# Substitutions in a minibinder against the SUMO-conjugating enzyme UBC9

Target, UBC9: MSGIAIRRLYEERKAWRKDHPYGFVARPVKNSDGSIDLLTWECAVPGKKGTLWEGGLYKLRMLFQDDYPATPPNCQFVPPLFHPNVYRSGTIALSLLDENQGWRAATTIKQILLSIQELLNEPNVTNPVQTEVFAMYSRNPLEYEKLVRAQAKANALY

Starting minibinder: GLDDLTRGQQEALLRARMDRARVPQELQEVAIRYLDQEGPEIAFDFMFTLIGQLENNRRNGSEWRRGAFN

A model of the two together, with the target as the first chain:
Amino acid sequence: MSGIAIRRLYEERKAWRKDHPYGFVARPVKNSDGSIDLLTWECAVPGKKGTLWEGGLYKLRMLFQDDYPATPPNCQFVPPLFHPNVYRSGTIALSLLDENQGWRAATTIKQILLSIQELLNEPNVTNPVQTEVFAMYSRNPLEYEKLVRAQAKANALY
Amino acid sequence: GLDDLTRGQQEALLRARMDRARVPQELQEVAIRYLDQEGPEIAFDFMFTLIGQLENNRRNGSEWRRGAFN
């Protein structure tokens, strides 16, 4: 079906294939019949250099609605990560991804992925959505650090 | 549930499942520390999440190499 969302996502795919941040992955999934599903993207965000997340490649899915870019995609780590701003389902809580807060129609997939990379090492303490992990982040930072290092190892790219 | 088990039984279940998934010993010890510090529910949740991450990376690691699928 052709529509506003499909046309926008087709152009974003072209732009991404031409130029994207080093180490990031973003691509629409293929259906079983070989056709491209522009409303579902598999993405990966590298841990930022100089942070404890460095060395990991963190996989996520973006799910777009038919009214994109009027509404943000749902972004979900698959499998989930332990992070204060990531629900147990893997869904990422970020104001940029909230249509009632910071979402804007001009926001691109590249901007979303760069913001997710920043979020990894800079949790938003004003909107914790994973209670147990946020408690650890706040009360037991050395154990939180070990949790981050464990996940970087589990997601390491050889 | 997990609350009906002794601490030793809880550790044995965690280690058995992590051994089956070939979780490195260093990472297993993180889960065991969580059992002592945060309780069994959090420790088992951490274990299953970590196993999922490891297994997904083992199956799909080469597919995610930089530039290969963009």

Every structure described here, and every gain, loss or lack of effect, was estimated by computation rather than measured.

## R33L

R33L was disfavored by the calculation relative to the starting design. Arg33, in the binder's second helix, had formed a salt bridge with target Glu143 while lying near the like charge of Lys146. Leucine could make neither charge interaction, and the variant could not be placed reliably on the target.

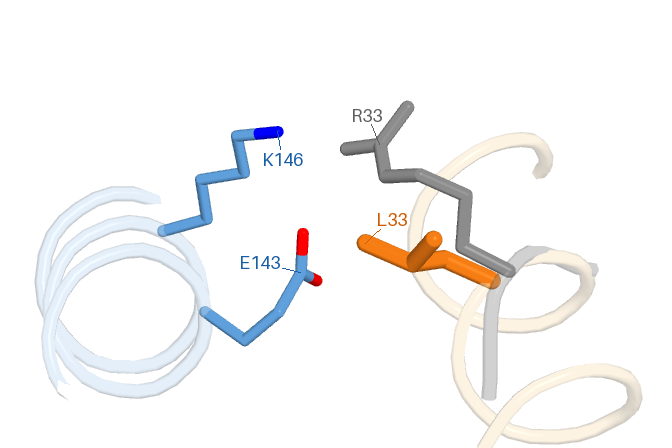
R33L laid onto the earlier pose near target Glu143 and Lys146, with the old side chain gray, the new one orange and target residues blue. Here and below, any dashes link polar atoms that lie close in one sampled model; the text follows the consensus of the predictions, so the two can differ.

## F46Y

F46Y was predicted to impair binding. Phe46, in the binder's third helix, had rested against target Phe82 and Leu147. The variant gave no dependable pose, but an added hydroxyl may have been costly on this nonpolar patch.

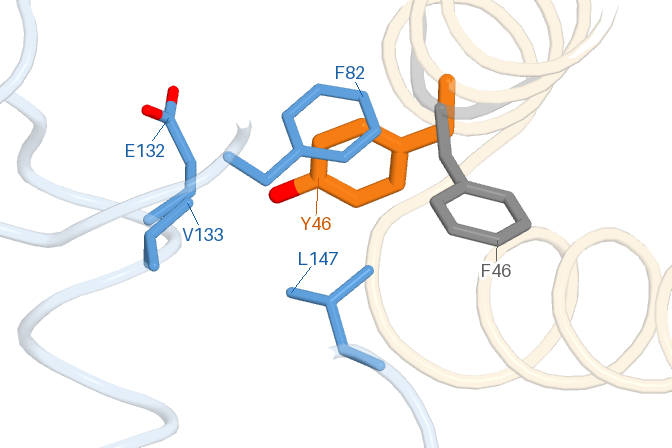
F46Y with target Phe82, Glu132, Val133 and Leu147.

## Q53R

By the model, Q53R made the design far less likely to bind. Binder Gln53, in the third helix, had touched target Pro79 and hydrogen-bonded to Gln151, Asn155 and the backbone of Pro80. The longer, charged arginine probably could not reproduce this network, although its placement was uncertain.

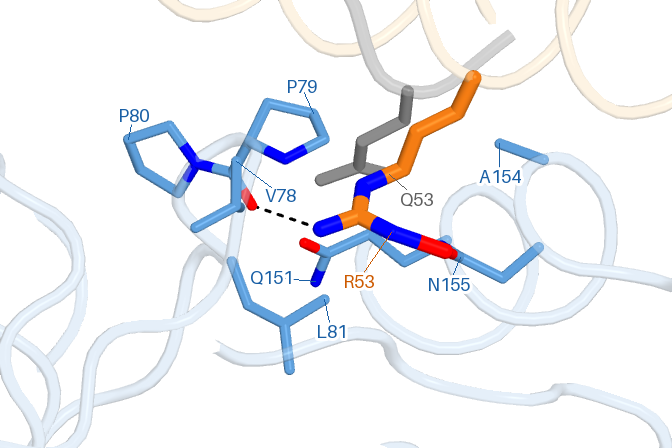
Q53R among target Pro79, Pro80, Gln151 and Asn155.

## N70I

N70I, at the binder's C-terminus, was predicted to be harmful. Asn70 had hydrogen-bonded to target Trp16 and His20 and to the backbones of Phe24 and Ala26. An isoleucine side chain cannot make such bonds, a plausible cause that could not be checked without a reliable pose.

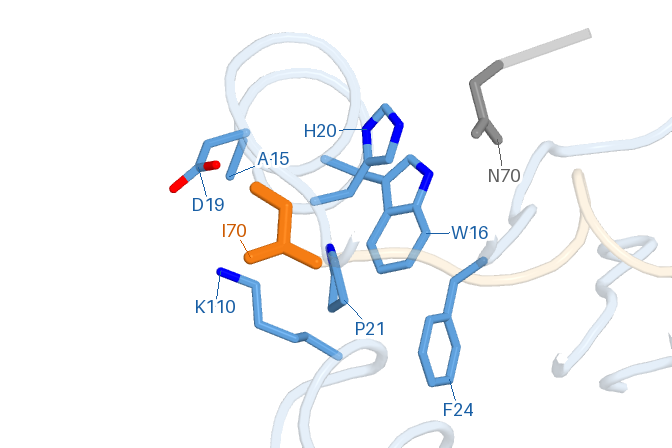
N70I laid onto the earlier pose near target Trp16, His20 and Phe24.

## R33S

The calculation strongly favored R33S, and this variant replaced the starting design as the current lead. Serine gave up the salt bridge and only grazed target Glu143 and Lys146. Binder Tyr34 gained contacts with target Glu143 and Leu147, and binder Glu38 with Met136, while binder Trp64 lost target Leu57. Leucine had also removed the charge near Lys146, so serine's small size or polarity probably mattered, perhaps by letting the helix settle closer.

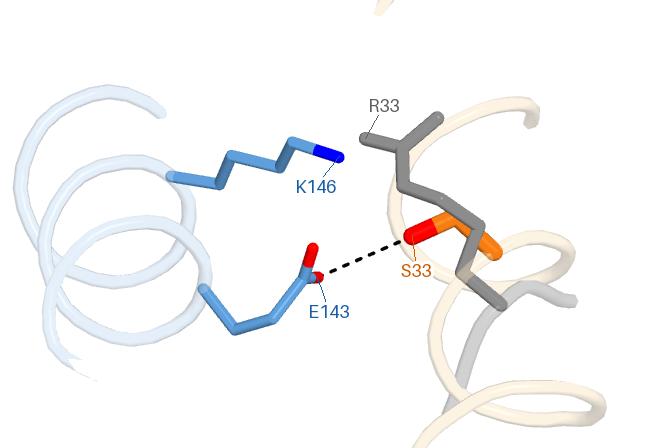
R33S beside target Glu143 and Lys146.

## Q53T

Q53T was predicted to impair binding severely. The binder adopted a different pose, with Thr53 against target Met1, Ile6 and Leu39. Threonine was presumably too short to reach glutamine's partners, and its new contacts did not signal a better fit.

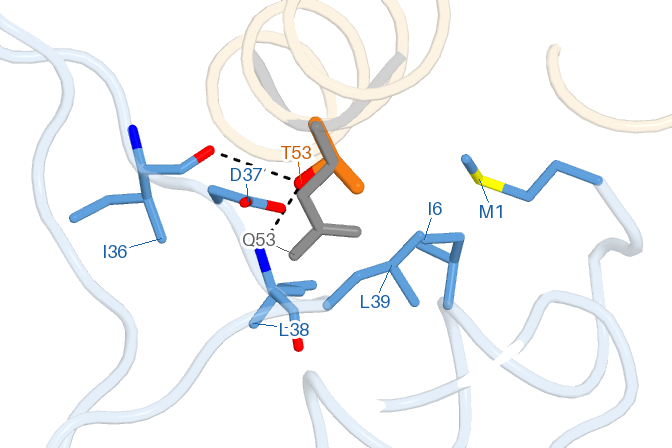
Q53T near target Met1, Ile6, Ile36 and Leu39, with the old binder laid onto the new pose.

## F46M

With F46M, the model judged binding less likely. Methionine kept contact with target Phe82 and Leu147 but not Ala150, and binder Glu38 lost its contacts with Met136 and Asn140. A flexible chain seemed to fill this site less well than a phenyl ring.

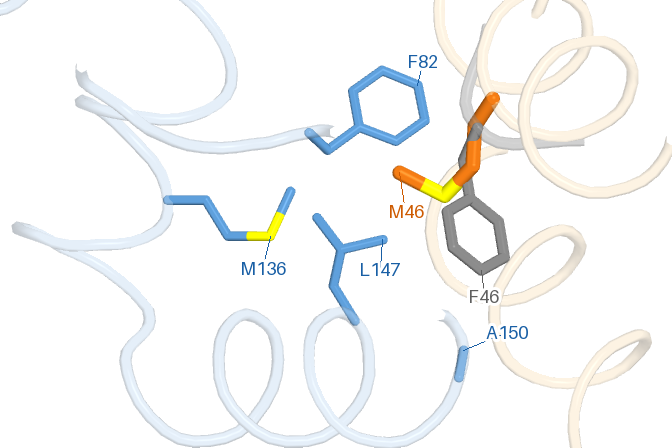
F46M with target Phe82, Met136, Leu147 and Ala150.

## Q53L

Q53L was heavily disfavored by the calculation. No trustworthy pose emerged. Leucine approaches glutamine in size but lacks its amide, which suggested that the hydrogen bonds to target Pro80, Gln151 and Asn155 mattered more than bulk.

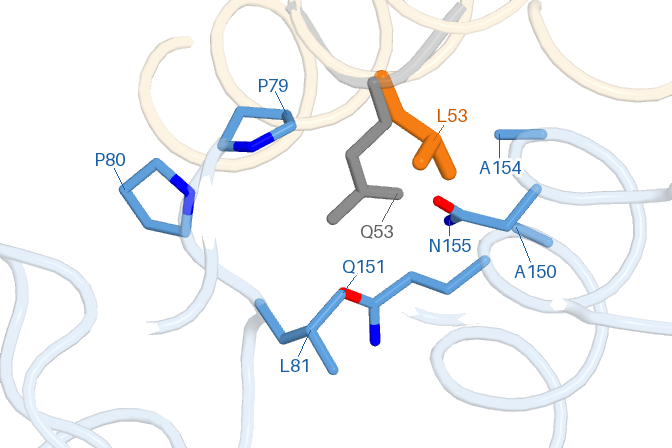
Q53L laid onto the earlier pose near target Pro80, Gln151 and Asn155.

## E26D

E26D was predicted to improve binding and joined R33S in the current lead. Glu26, in the binder's second helix, had both packed against target Lys153 and formed a salt bridge with it. Aspartate kept only the salt bridge. The shorter side chain may have held the charge pair at a smaller cost in flexibility, though the contacts alone did not explain the gain.

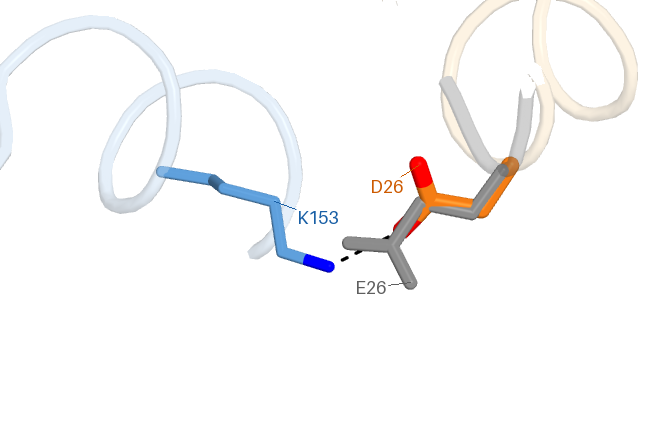
E26D beside target Lys153.

## R65W

The calculation disfavored R65W. Arg65, late in the binder's third helix, had only brushed target Leu157 and Tyr158, and tryptophan made similarly marginal contact with Val25. The large ring apparently found nowhere to bury itself, but such sparse contacts left the cause unclear.

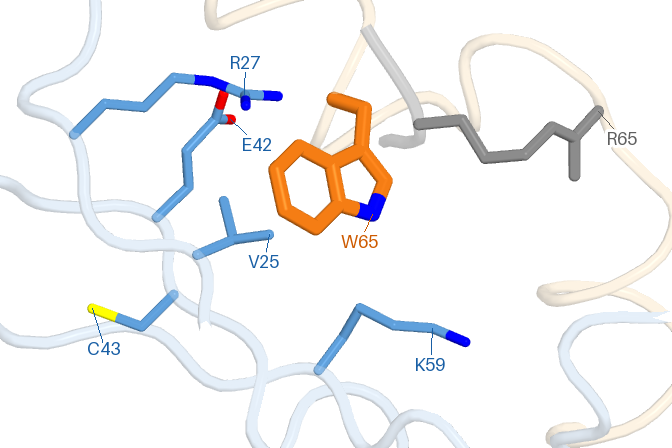
R65W near target Val25, Arg27 and Glu42, with the old binder laid onto the new pose.

## L50F

L50F was predicted to be very harmful. Leu50, in the binder's third helix, had lain against target Ala150 and Ala154. Phenylalanine instead contacted Phe82, Leu147 and Ala150, while binder Phe46 lost Leu147 and Ala150 and binder Asp45 lost Phe82. The new ring appeared to compete with its neighbors for an occupied surface.

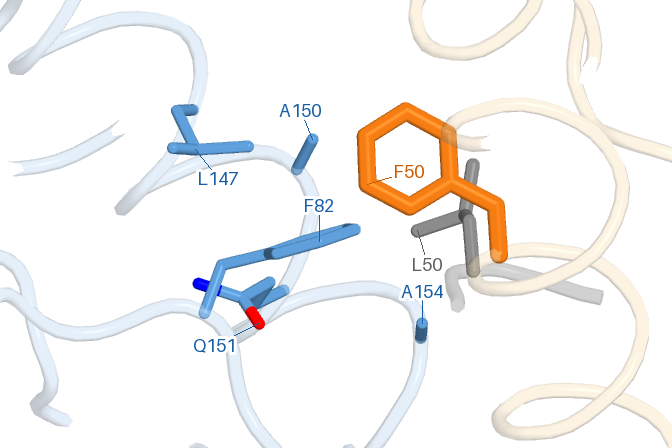
L50F with target Phe82, Leu147, Ala150 and Ala154.

## Y34A

Y34A made binding far more likely, by the model, and was carried forward. Tyr34, in the binder's second helix, had packed against target Met136, Glu143 and Leu147, whereas alanine made only a backbone hydrogen bond to Glu143. However, binder Val30 gained target Leu147 and Ala150, and binder Ile42 gained Phe82, although binder Asn57 lost Asn155. Removing the ring may have let both helices fit more closely against the nonpolar surface.

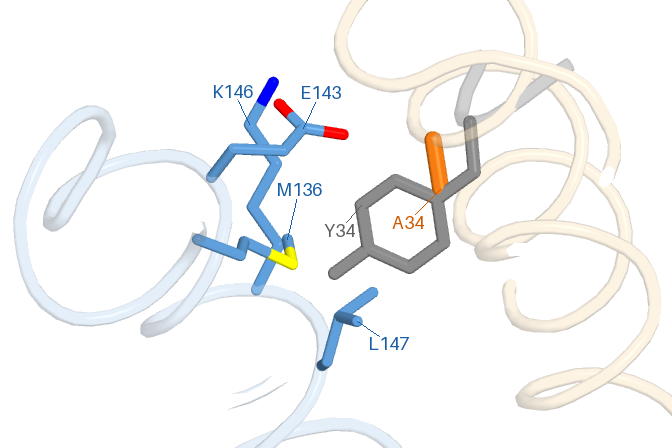
Y34A with target Met136, Glu143, Lys146 and Leu147.

## Q53K

A large loss of binding was predicted for Q53K. Lysine still lay against target Pro79 and Asn155 but made none of glutamine's hydrogen bonds. Together with the arginine, threonine and leucine variants, this pointed to a need for an amide that donates and accepts bonds at a particular reach.

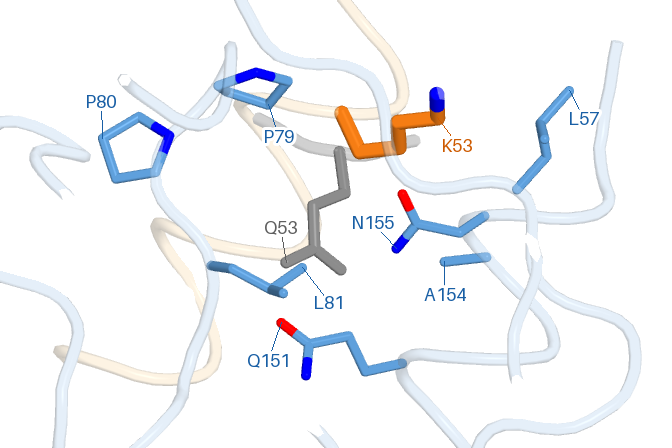
Q53K among target Pro79, Pro80, Gln151 and Asn155.

## R66E

R66E was predicted to be harmless, but the current lead kept arginine. Arg66, near the end of the binder's third helix, had packed against and hydrogen-bonded to target Tyr22. Glutamate made no lasting contact, while binder Asn57 regained target Asn155. The Tyr22 interaction therefore seemed dispensable.

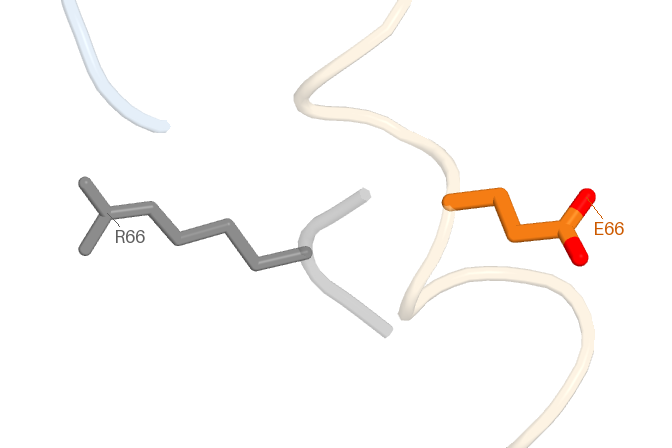
R66E with the old binder laid onto the new pose and no target residue near enough to draw.

## G67A

G67A was favored by the calculation and entered the current lead. Gly67, in the binder's third helix, had made no persistent contact, whereas alanine rested on target Val25. Binder Asn57, Arg65 and Ala68 gained target Asn155, Leu157 and Gly23, respectively, and binder Arg66 released Tyr22. Both the added packing and alanine's greater helix propensity may have contributed.

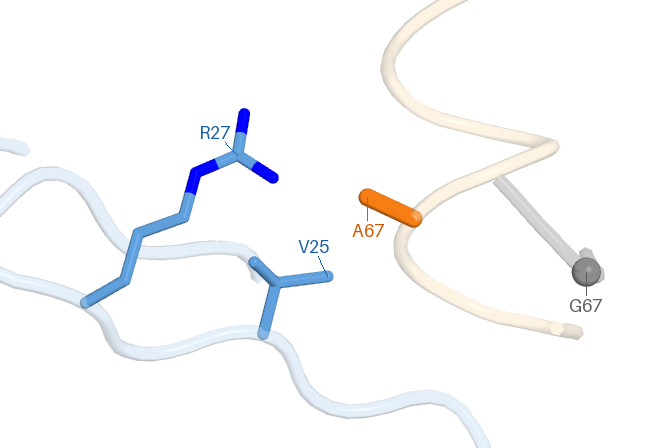
G67A near target Val25 and Arg27, with the old binder laid onto the new pose.

## T49Y

T49Y left predicted binding about the same and was not retained. Thr49, in the binder's third helix, had contacted target Leu81 and Phe82. Tyrosine kept both and added Pro80 and a hydrogen bond to Gln130, while binder Leu50 lost Gln151. The site evidently had room for a ring, without a net benefit.

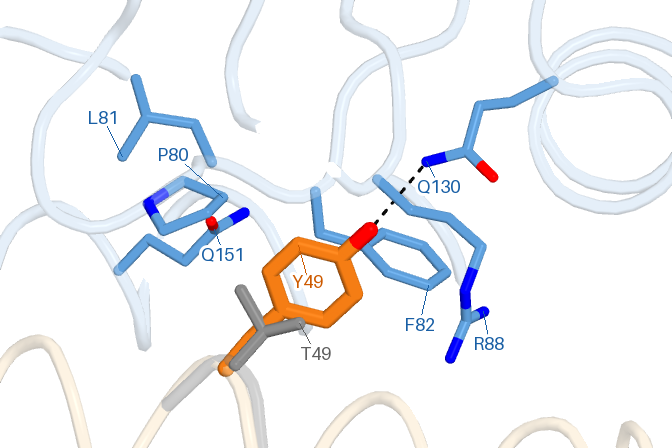
T49Y with target Pro80, Leu81, Phe82 and Gln130.

## E38H

The calculation was indifferent to E38H, so the current lead stood. Histidine, in the binder's second helix, preserved glutamate's contact with target Met136 and its hydrogen bond to Asn140, but lost the salt bridge to Arg139. That bridge either mattered little or was offset, perhaps by a new one between binder Glu63 and target Arg27.

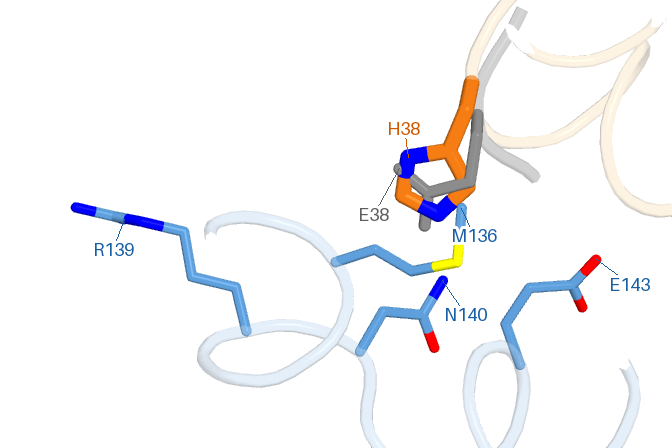
E38H with target Met136, Arg139, Asn140 and Glu143.

## R33S, E26D, Y34A and G67A together

The best design overall carried these four substitutions. It was strongly favored over the start by the calculation, and its interface was modelled with confidence.

Final minibinder: GLDDLTRGQQEALLRARMDRARVPQDLQEVAISALDQEGPEIAFDFMFTLIGQLENNRRNGSEWRRAAFN

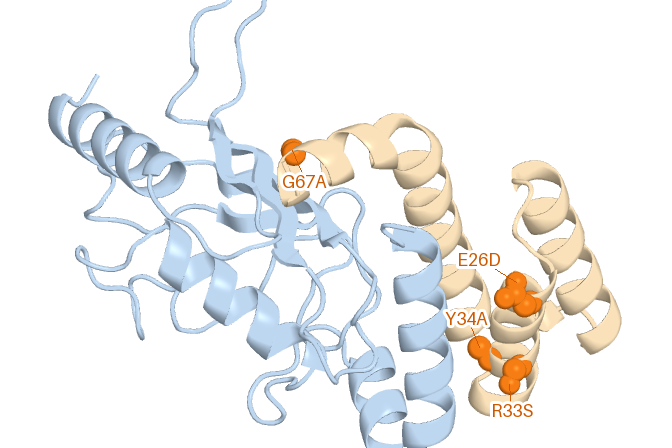
The final complex, with UBC9 pale blue, the binder pale orange and the side chains of Asp26, Ser33, Ala34 and Ala67 as orange spheres.

The predictions favored a binder anchored by Gln53, whose amide bonded to target Pro80, Gln151 and Asn155, and by a nonpolar group of Val30, Ile42, Phe46 and Leu50 covering target Phe82, Leu147 and Ala150. Around this core they preferred small binder side chains at positions 33 and 34, aspartate at 26 opposite target Lys153, and alanine at 67 against target Val25. Binder Trp64 also packed broadly around Val25 but was never varied, while positions 38, 49 and 66 each tolerated the one substitution tried.

The calculations argued against every tested replacement of binder Gln53, tyrosine or methionine at 46, phenylalanine at 50, and the hydrophobic residues tried at 33, 65 and 70. On this surface, they tended to favor a close helical fit over added bulk.